# Nanobody recognition of a DUF1902 domain-containing protein

The surface that the nanobody covered on this DUF1902 domain-containing protein took in a set of strands, an adjoining loop and one face of a helix, where nonpolar side chains lay among charged ones. The nanobody met it with two binding loops, CDR2 and CDR3. All structures and binding outcomes described here were computed rather than measured.

Target sequence: MERLVNIHIEKLSEGLYLATSEEVPGLVAQGRTVAEAVEIARDVIRKLLEAREERQNTAVKFLPLPNSFDYSLIIGS

Starting nanobody sequence: QVQLVESGGGSVQAGGSLRLSCAASGSTISDLIMAWFRQAPGKGREGVAVIFAKTLYADAVKGRFTISQDNAKNTLYLQMNSLKPEDTAMYYCAARDRSDRGVSWNDEDFWDYWGQGTQVTVSS

In silico complex, binder last:
Amino acid sequence: MERLVNIHIEKLSEGLYLATSEEVPGLVAQGRTVAEAVEIARDVIRKLLEAREERQNTAVKFLPLPNSFDYSLIIGS
Amino acid sequence: QVQLVESGGGSVQAGGSLRLSCAASGSTISDLIMAWFRQAPGKGREGVAVIFAKTLYADAVKGRFTISQDNAKNTLYLQMNSLKPEDTAMYYCAARDRSDRGVSWNDEDFWDYWGQGTQVTVSS
């Protein structure tokens, strides 16, 4: 089941991008593009959810997808 | 293989200061993401501080502890000021390959390399 996680993106002085989340307080992911930072963040969150399910340890609740919503797609060259 | 060795622990009265060191070998610390964890008796390991894209701290230590690293000495530091009895714990240095580029920093399951720990005891 897909769930929503809000990601905060910050551009670093080096031209890299930092992804963090108030919903996943330990998350820190860095990428050369926003898309890369988001993909790394997704991978970290997936691994965290898998580990917590094995331990039956739940610290974060994510929202289900709404039936309809706007989605901003980041594209580049 | 990365090896981490902590030092600098000891006993101190409340309000005192200590500086922990973590000497790394087998890799250059600039190629690592590094953090400090601690474990009080009967409790799990908890994240204290991390150096990565940002320097982050557990709420309980903000303003009192400072994480830093010296790449020339291949050493990570934790400066601990205004120590309290609740800071009493075994302190561990932890590392992860920087090429992974992401971490849930305060979760011990995300760290690949660990030191043996150094004890910090704060008496009232």
């Amino acid at each position: 089941m897909e769930r929503l996680v809000n990601i905060h993106i910050e551009k670093l002085s080096e031209g890299l991008y930092l992804a963090t989340s108030e919903e996943v307080p330990g998350l820190v992911a860095q990428g050369r593009t926003v898309a890369e930072a988001v993909e790394i963040a997704r991978d970290v969150i997936r691994k965290l959810l898998e580990a917590r399910e094995e331990r039956q340890n739940t610290a974060v609740k994510f929202l289900p997808l709404p039936n309809s919503f706007d989605y901003s797609l980041i594209i580049g060259s | 293989q990365v090896q981490l060795v902590e030092s600098g622990g000891g006993s101190v009265q409340a309000g005192g200061s200590l500086r922990l060191s973590c000497a790394a070998s087998g890799s250059t610390i600039s190629d690592l993401i590094m953090a400090w964890f601690r474990q009080a008796p009967g409790k799990g390991r908890e994240g204290v501080a991390v150096i990565f894209a940002k320097t982050l701290y557990a709420d309980a230590v903000k303003g009192r502890f400072t994480i830093s690293q010296d790449n020339a000495k291949n050493t990570l530091y934790l400066q601990m000021n205004s120590l309290k009895p609740e800071d009493t714990a075994m302190y561990y240095c932890a590392a992860r390959d920087r090429s992974d580029r992401g971490v849930s920093w305060n979760d011990e399951d995300f760290w690949d390399y660990w030191g043996q720990g150094t004890q910090v005891t704060v008496s009232s």

Residues are numbered sequentially along each chain, not by an antibody convention. Each round made a single substitution in the working design, the best nanobody up to that point, and was judged against it.

Round 1. F110M replaced a CDR3 phenylalanine that rested against V44, K47 and L48 on the target's helix. Predicted affinity was about the same, and the starting sequence remained the working design. Methionine kept K47 and L48 but lost V44, while the nanobody's D107 gained a salt bridge with the target's R52. A long, flexible, nonpolar chain could apparently stand in for the ring.

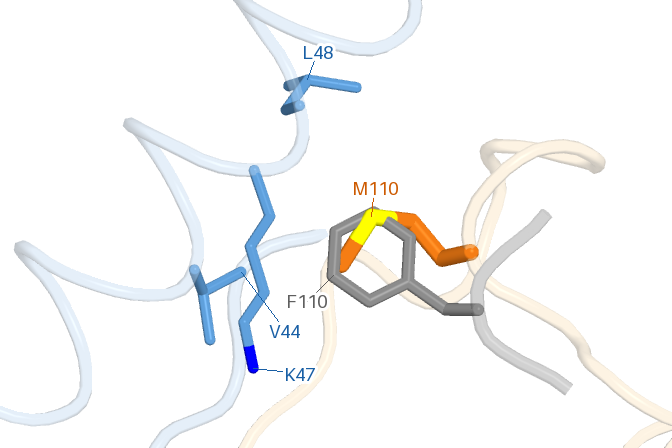
F110M beside the target's V44, K47 and L48, with the old side chain in gray, the new one in orange and target residues in blue. Here and below, any dashes link polar atoms that lie close in one sampled model; the discussion ignores those that don't recur across predictions.

Round 2. W105H exchanged a CDR3 tryptophan that lay against the target's loop residue G26 and shared a backbone hydrogen bond with it. The variant was predicted to bind worse and was set aside. Histidine preserved both interactions, and the nanobody even gained contacts elsewhere, including a hydrogen bond from its N106 to the backbone of the target's P25. The contacts therefore did not explain the loss.

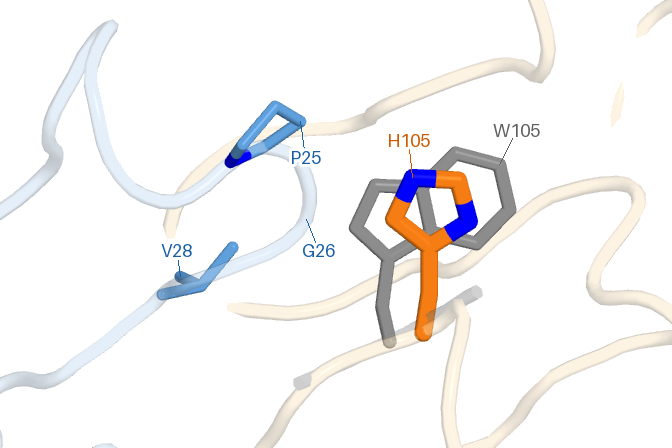
W105H with the target's P25, G26 and V28.

Round 3. K54H altered a CDR2 lysine that formed a salt bridge with the target's E10 and leaned on its L18. Predicted affinity was lower, so lysine stayed. The variant could not be placed reliably on the target, leaving its contacts unknown. Histidine, shorter and mostly uncharged at neutral pH, was probably a poor replacement for a chain that could both cross a leucine and reach a carboxylate.

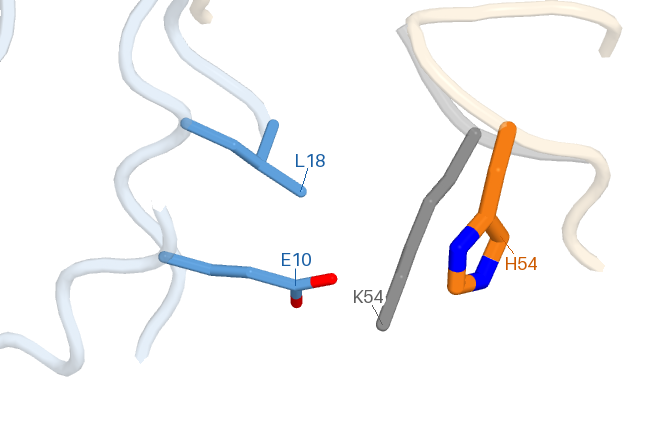
The K54H variant laid onto the earlier design's pose, near the target's E10 and L18.

Round 4. R96Q removed a positive charge in CDR3 that sat close to the like charge of the target's K47. The predicted effect was neutral, and the substitution was not kept. Glutamine only grazed K47, and the nanobody's D112 and D107 formed salt bridges with the target's K47 and R52, respectively. The tidier charge pattern seemed to count for little, perhaps because water screened these groups.

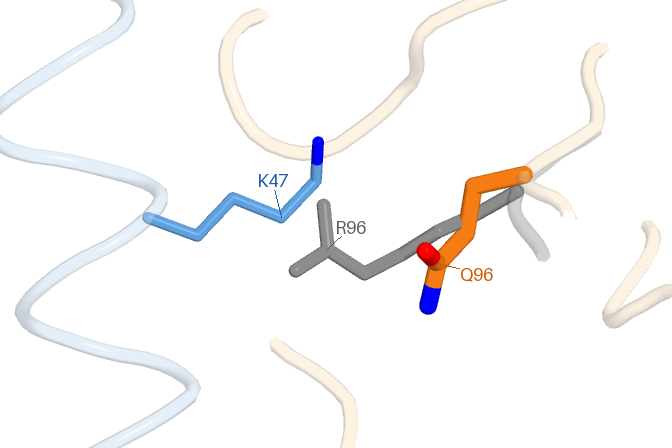
R96Q near the target's K47, with the old binder laid onto the new pose.

Round 5. S104D put a negative charge in place of a CDR3 serine that made only faint contact with the target's G26, L27, V44 and L48. The variant underperformed in silico and was dropped. Aspartate pressed against G26 and L48 but found no charged partner. Stripping water from a carboxylate in such nonpolar surroundings probably cost more than the closer fit returned.

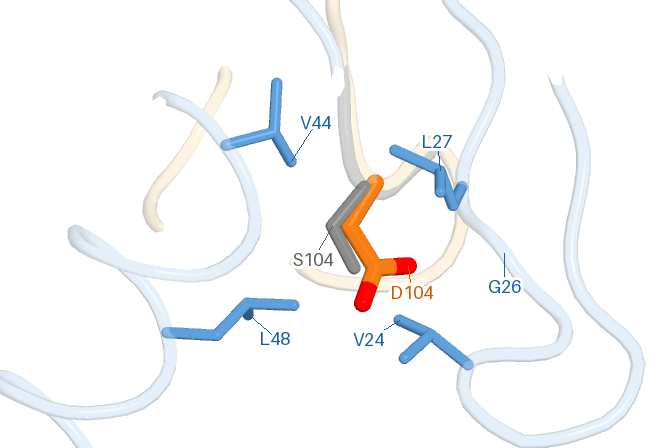
S104D among the target's V24, G26, L27, V44 and L48.

Round 6. A53G deleted the methyl group of a CDR2 alanine that sat against the target's strand residue Q30. Predicted affinity was higher, and this variant became the working design. Glycine itself merely brushed the target's L12 and Q30, but the nanobody's F52 now reached Q30 and its S104 settled against the target's L48. Less bulk or greater backbone freedom may have let the neighboring residues seat better.

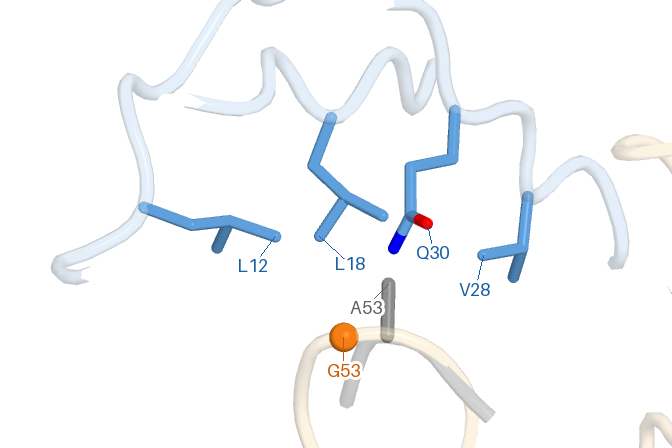
A53G with the target's L12, L18, V28 and Q30.

Round 7. R101G stripped away a CDR3 side chain that formed a salt bridge with the target's E36, touched its I40 and approached its like-charged R32. The backbone at this position was hydrogen-bonded to that of the target's Q30. The variant performed about equally in silico, and arginine was retained. With glycine, only the backbone bond survived. The side chain's attractions may have been offset by repulsion from R32.

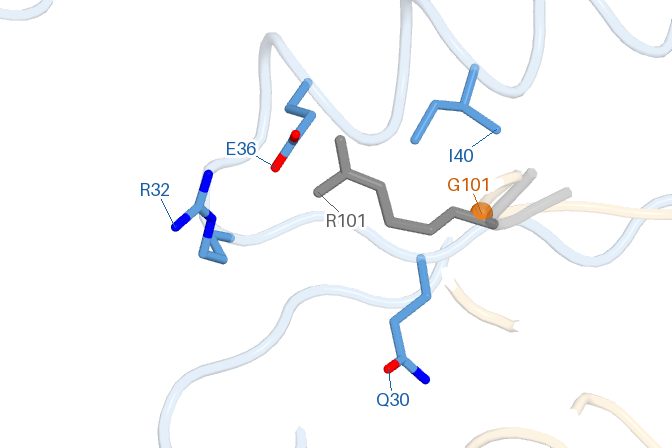
R101G beside the target's Q30, R32, E36 and I40.

Round 8. D109T replaced the CDR3 aspartate that paired with R55 on the target's helix. Predicted affinity hardly moved, and the working design stood. Threonine lost the salt bridge and stayed only marginally in touch with R55. Ion pairs exposed to water often yield little net energy, which may have been the case here.

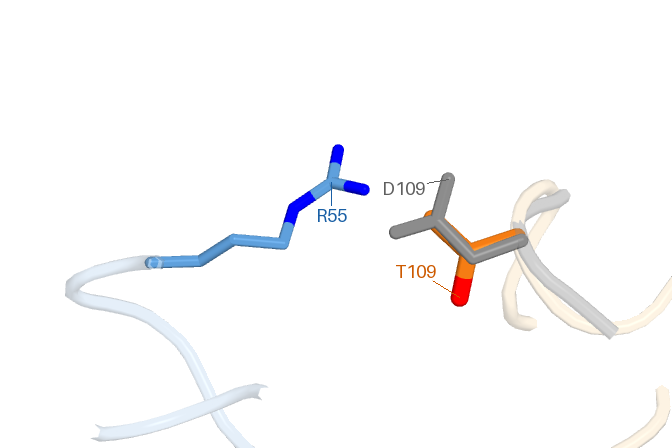
D109T next to the target's R55.

Round 9. L56F introduced an aromatic ring at a CDR2 position where leucine had scarcely reached the target's V28. The substitution was predicted to boost binding and joined A53G in the working design. Phenylalanine lay against both T20 and V28 on the target's strands. Its broad, flat ring likely covered nonpolar surface that leucine had left exposed.

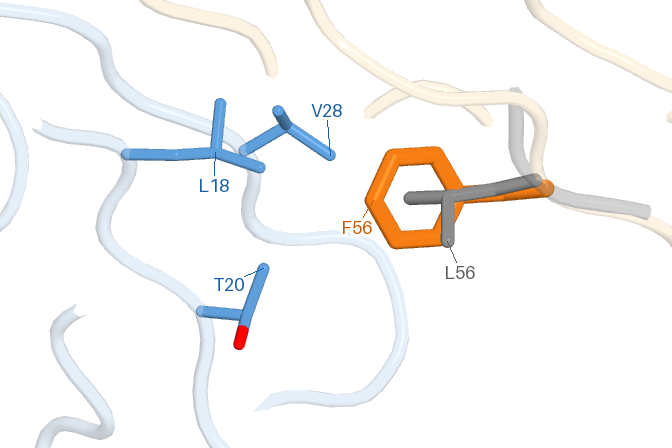
L56F with the target's L18, T20 and V28.

Round 10. V103Y enlarged a CDR3 valine whose backbone was hydrogen-bonded to that of the target's V28. Predicted affinity was far lower, and the variant was discarded. Tyrosine kept the bond and added contact with V28, but the nanobody's K54 came away from the target's L18, and its R101 from the target's I40. The bulky ring may have shifted the surrounding interface, whereas valine was compact and well suited to an extended backbone.

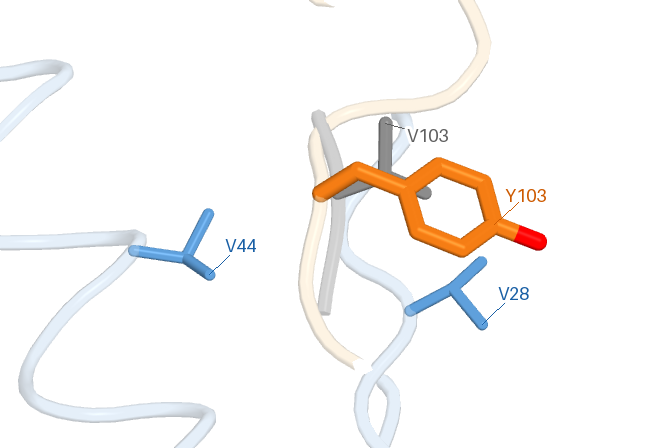
V103Y with the target's V28 and V44.

Round 11. F110L placed a branched aliphatic chain where the CDR3 phenylalanine met the target's V44, K47 and L48. The predicted effect was negative, and phenylalanine stayed. Leucine held V44 and K47 but lost L48. Since methionine had kept L48 and been tolerated in round 1, reaching that residue seemed to matter more than nonpolar character alone.

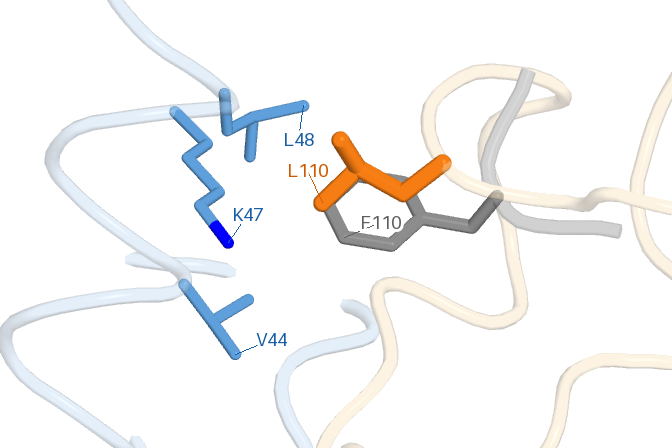
F110L beside the target's V44, K47 and L48.

Round 12. F110Y added a hydroxyl group to the same ring, which in the working design still rested on the target's V44, K47 and L48. This variant was predicted to bind worse and was not adopted. Tyrosine touched V44 and hydrogen-bonded to its backbone, but gave up K47 and L48. Satisfying the hydroxyl may have drawn the ring out of position. As with leucine, the predicted decline accompanied the loss of L48.

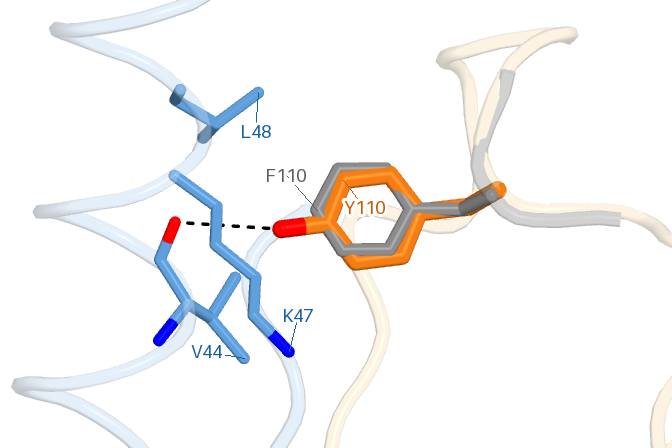
F110Y beside the target's V44, K47 and L48.

Round 13. D107R reversed the charge of a CDR3 aspartate that only skimmed the target's L48 and R52. Predicted affinity was essentially unchanged, so the working design kept aspartate. Arginine lay along the target's L48 and E54 and formed a salt bridge with the latter. With both acidic and basic target residues nearby, this position apparently accommodated either charge.

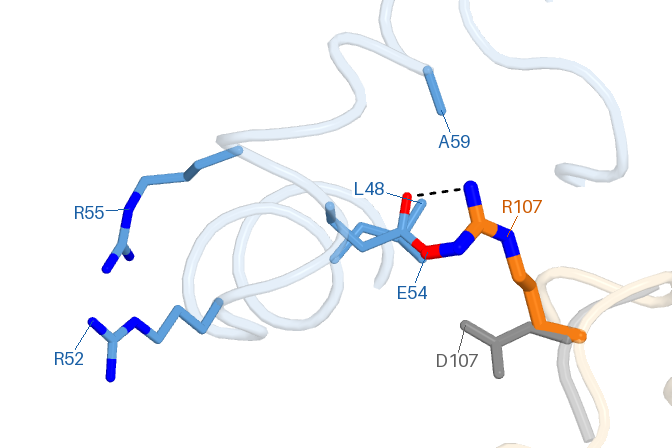
D107R with the target's L48, R52, E54, R55 and A59.

Round 14. D100L swapped a charged side chain for a nonpolar one at a CDR3 position in slight contact with the target's I40. The predicted effect was negligible, and the substitution was left out. Leucine engaged I40 no more than aspartate had, probably because the position lay too far from the surface for added hydrophobicity to help.

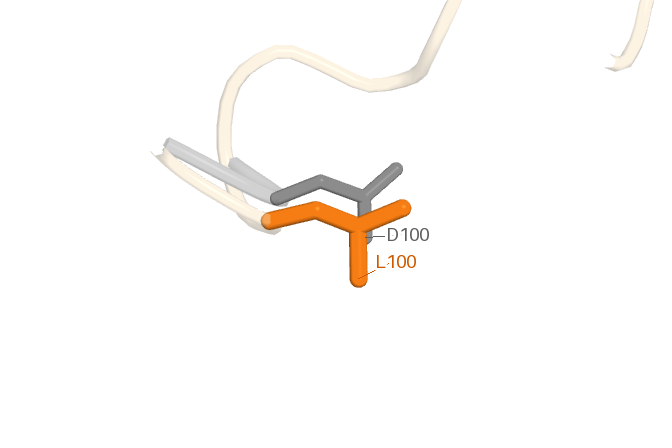
D100L, with no target residue close enough to be drawn.

Round 15. R101G was tried again, now with F56 present in the nanobody. The CDR3 arginine contacted the target's E36 and I40, formed a salt bridge with E36, lay near R32 and shared a backbone bond with Q30. The variant was predicted to bind about as well, and the working design was unchanged. Glycine again kept just the bond to Q30, suggesting that the side chain added little on balance.

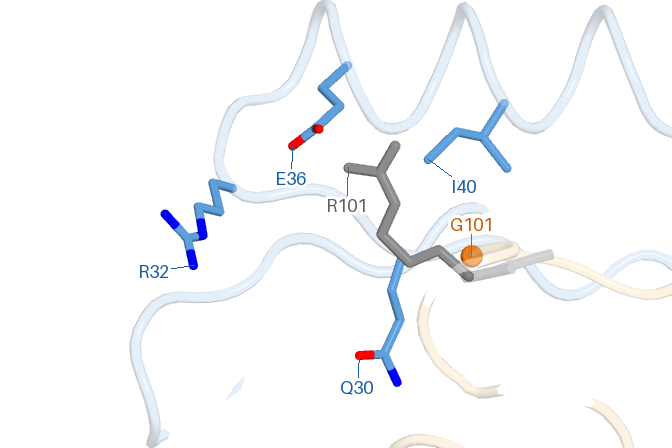
R101G near the target's Q30, R32, E36 and I40.

Round 16. S104M lengthened the CDR3 serine, which by now rested against the target's L48. The variant outperformed the working design in silico and took its place. Methionine extended between the target's loop and helix, contacting V24, G26, L27, V44 and L48. It appeared to fill a hydrophobic hollow that serine had left largely empty, a reading that also fitted the poor result with aspartate in round 5.

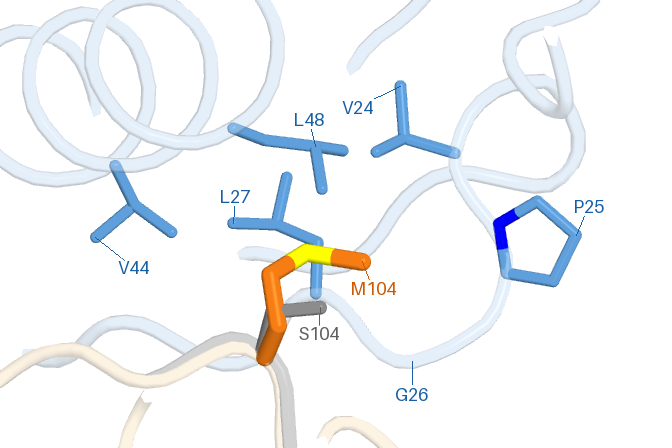
S104M among the target's V24, P25, G26, L27, V44 and L48.

Round 17. R101G was made in the nanobody carrying M104. Here the CDR3 arginine touched the target's I40, lay near R32 and kept its backbone bond with Q30, but had no salt bridge with E36. Predicted affinity was once more about the same, and arginine remained. Glycine preserved the backbone bond, which in every background tested seemed to be the position's main contribution.

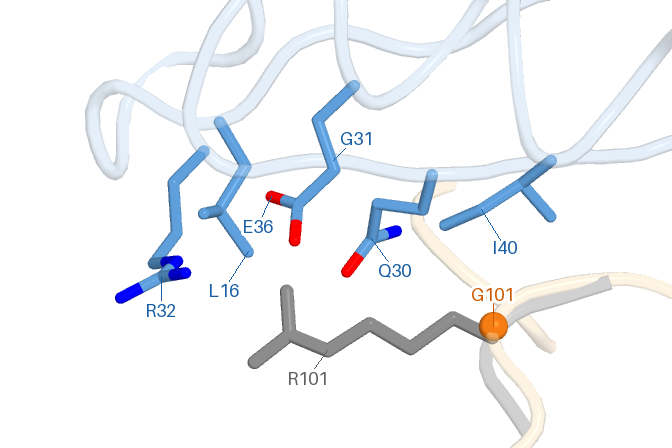
R101G with the target's L16, Q30, G31, R32, E36 and I40.

The best design overall was that of round 16, combining A53G, L56F and S104M. It was predicted to bind far better than the starting nanobody, although confidence in its modelled interface was only moderate.

Final nanobody sequence: QVQLVESGGGSVQAGGSLRLSCAASGSTISDLIMAWFRQAPGKGREGVAVIFGKTFYADAVKGRFTISQDNAKNTLYLQMNSLKPEDTAMYYCAARDRSDRGVMWNDEDFWDYWGQGTQVTVSS

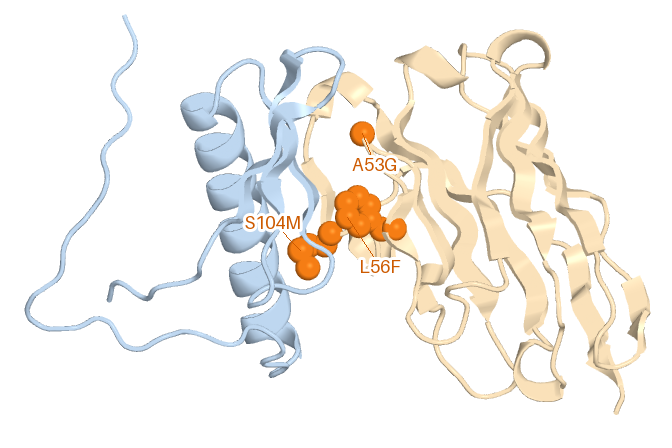
The whole final complex, with the target in pale blue, the nanobody in pale orange and the side chains that differ from the start as orange spheres.

Taken together, the predictions favored close nonpolar packing around a run of backbone hydrogen bonds, which joined the nanobody's R101, V103 and W105 to the target's Q30, V28 and G26, respectively. Along that stretch of CDR3, they favored a compact valine at 103, tryptophan at 105, and a long nonpolar chain at 104 to fill the space between the target's loop and helix. Position 110 was best served by a nonpolar side chain able to reach the target's L48, either phenylalanine or methionine.

In CDR2, the predictions favored glycine at 53, beside the F52 ring that covered the target's V28, A29 and Q30. They also favored lysine at 54 to meet the target's E10 and L18, and phenylalanine at 56 over its T20 and V28.

The nanobody substitutions to avoid, by these predictions, were a bulky tyrosine at 103 above all, along with a negative charge at 104, histidine at 54 or 105, and leucine or tyrosine at 110. Changing the charge at 96, 100, 101, 107 or 109 made little predicted difference, so the modelled surface rewarded a snug fit more than additional salt bridges.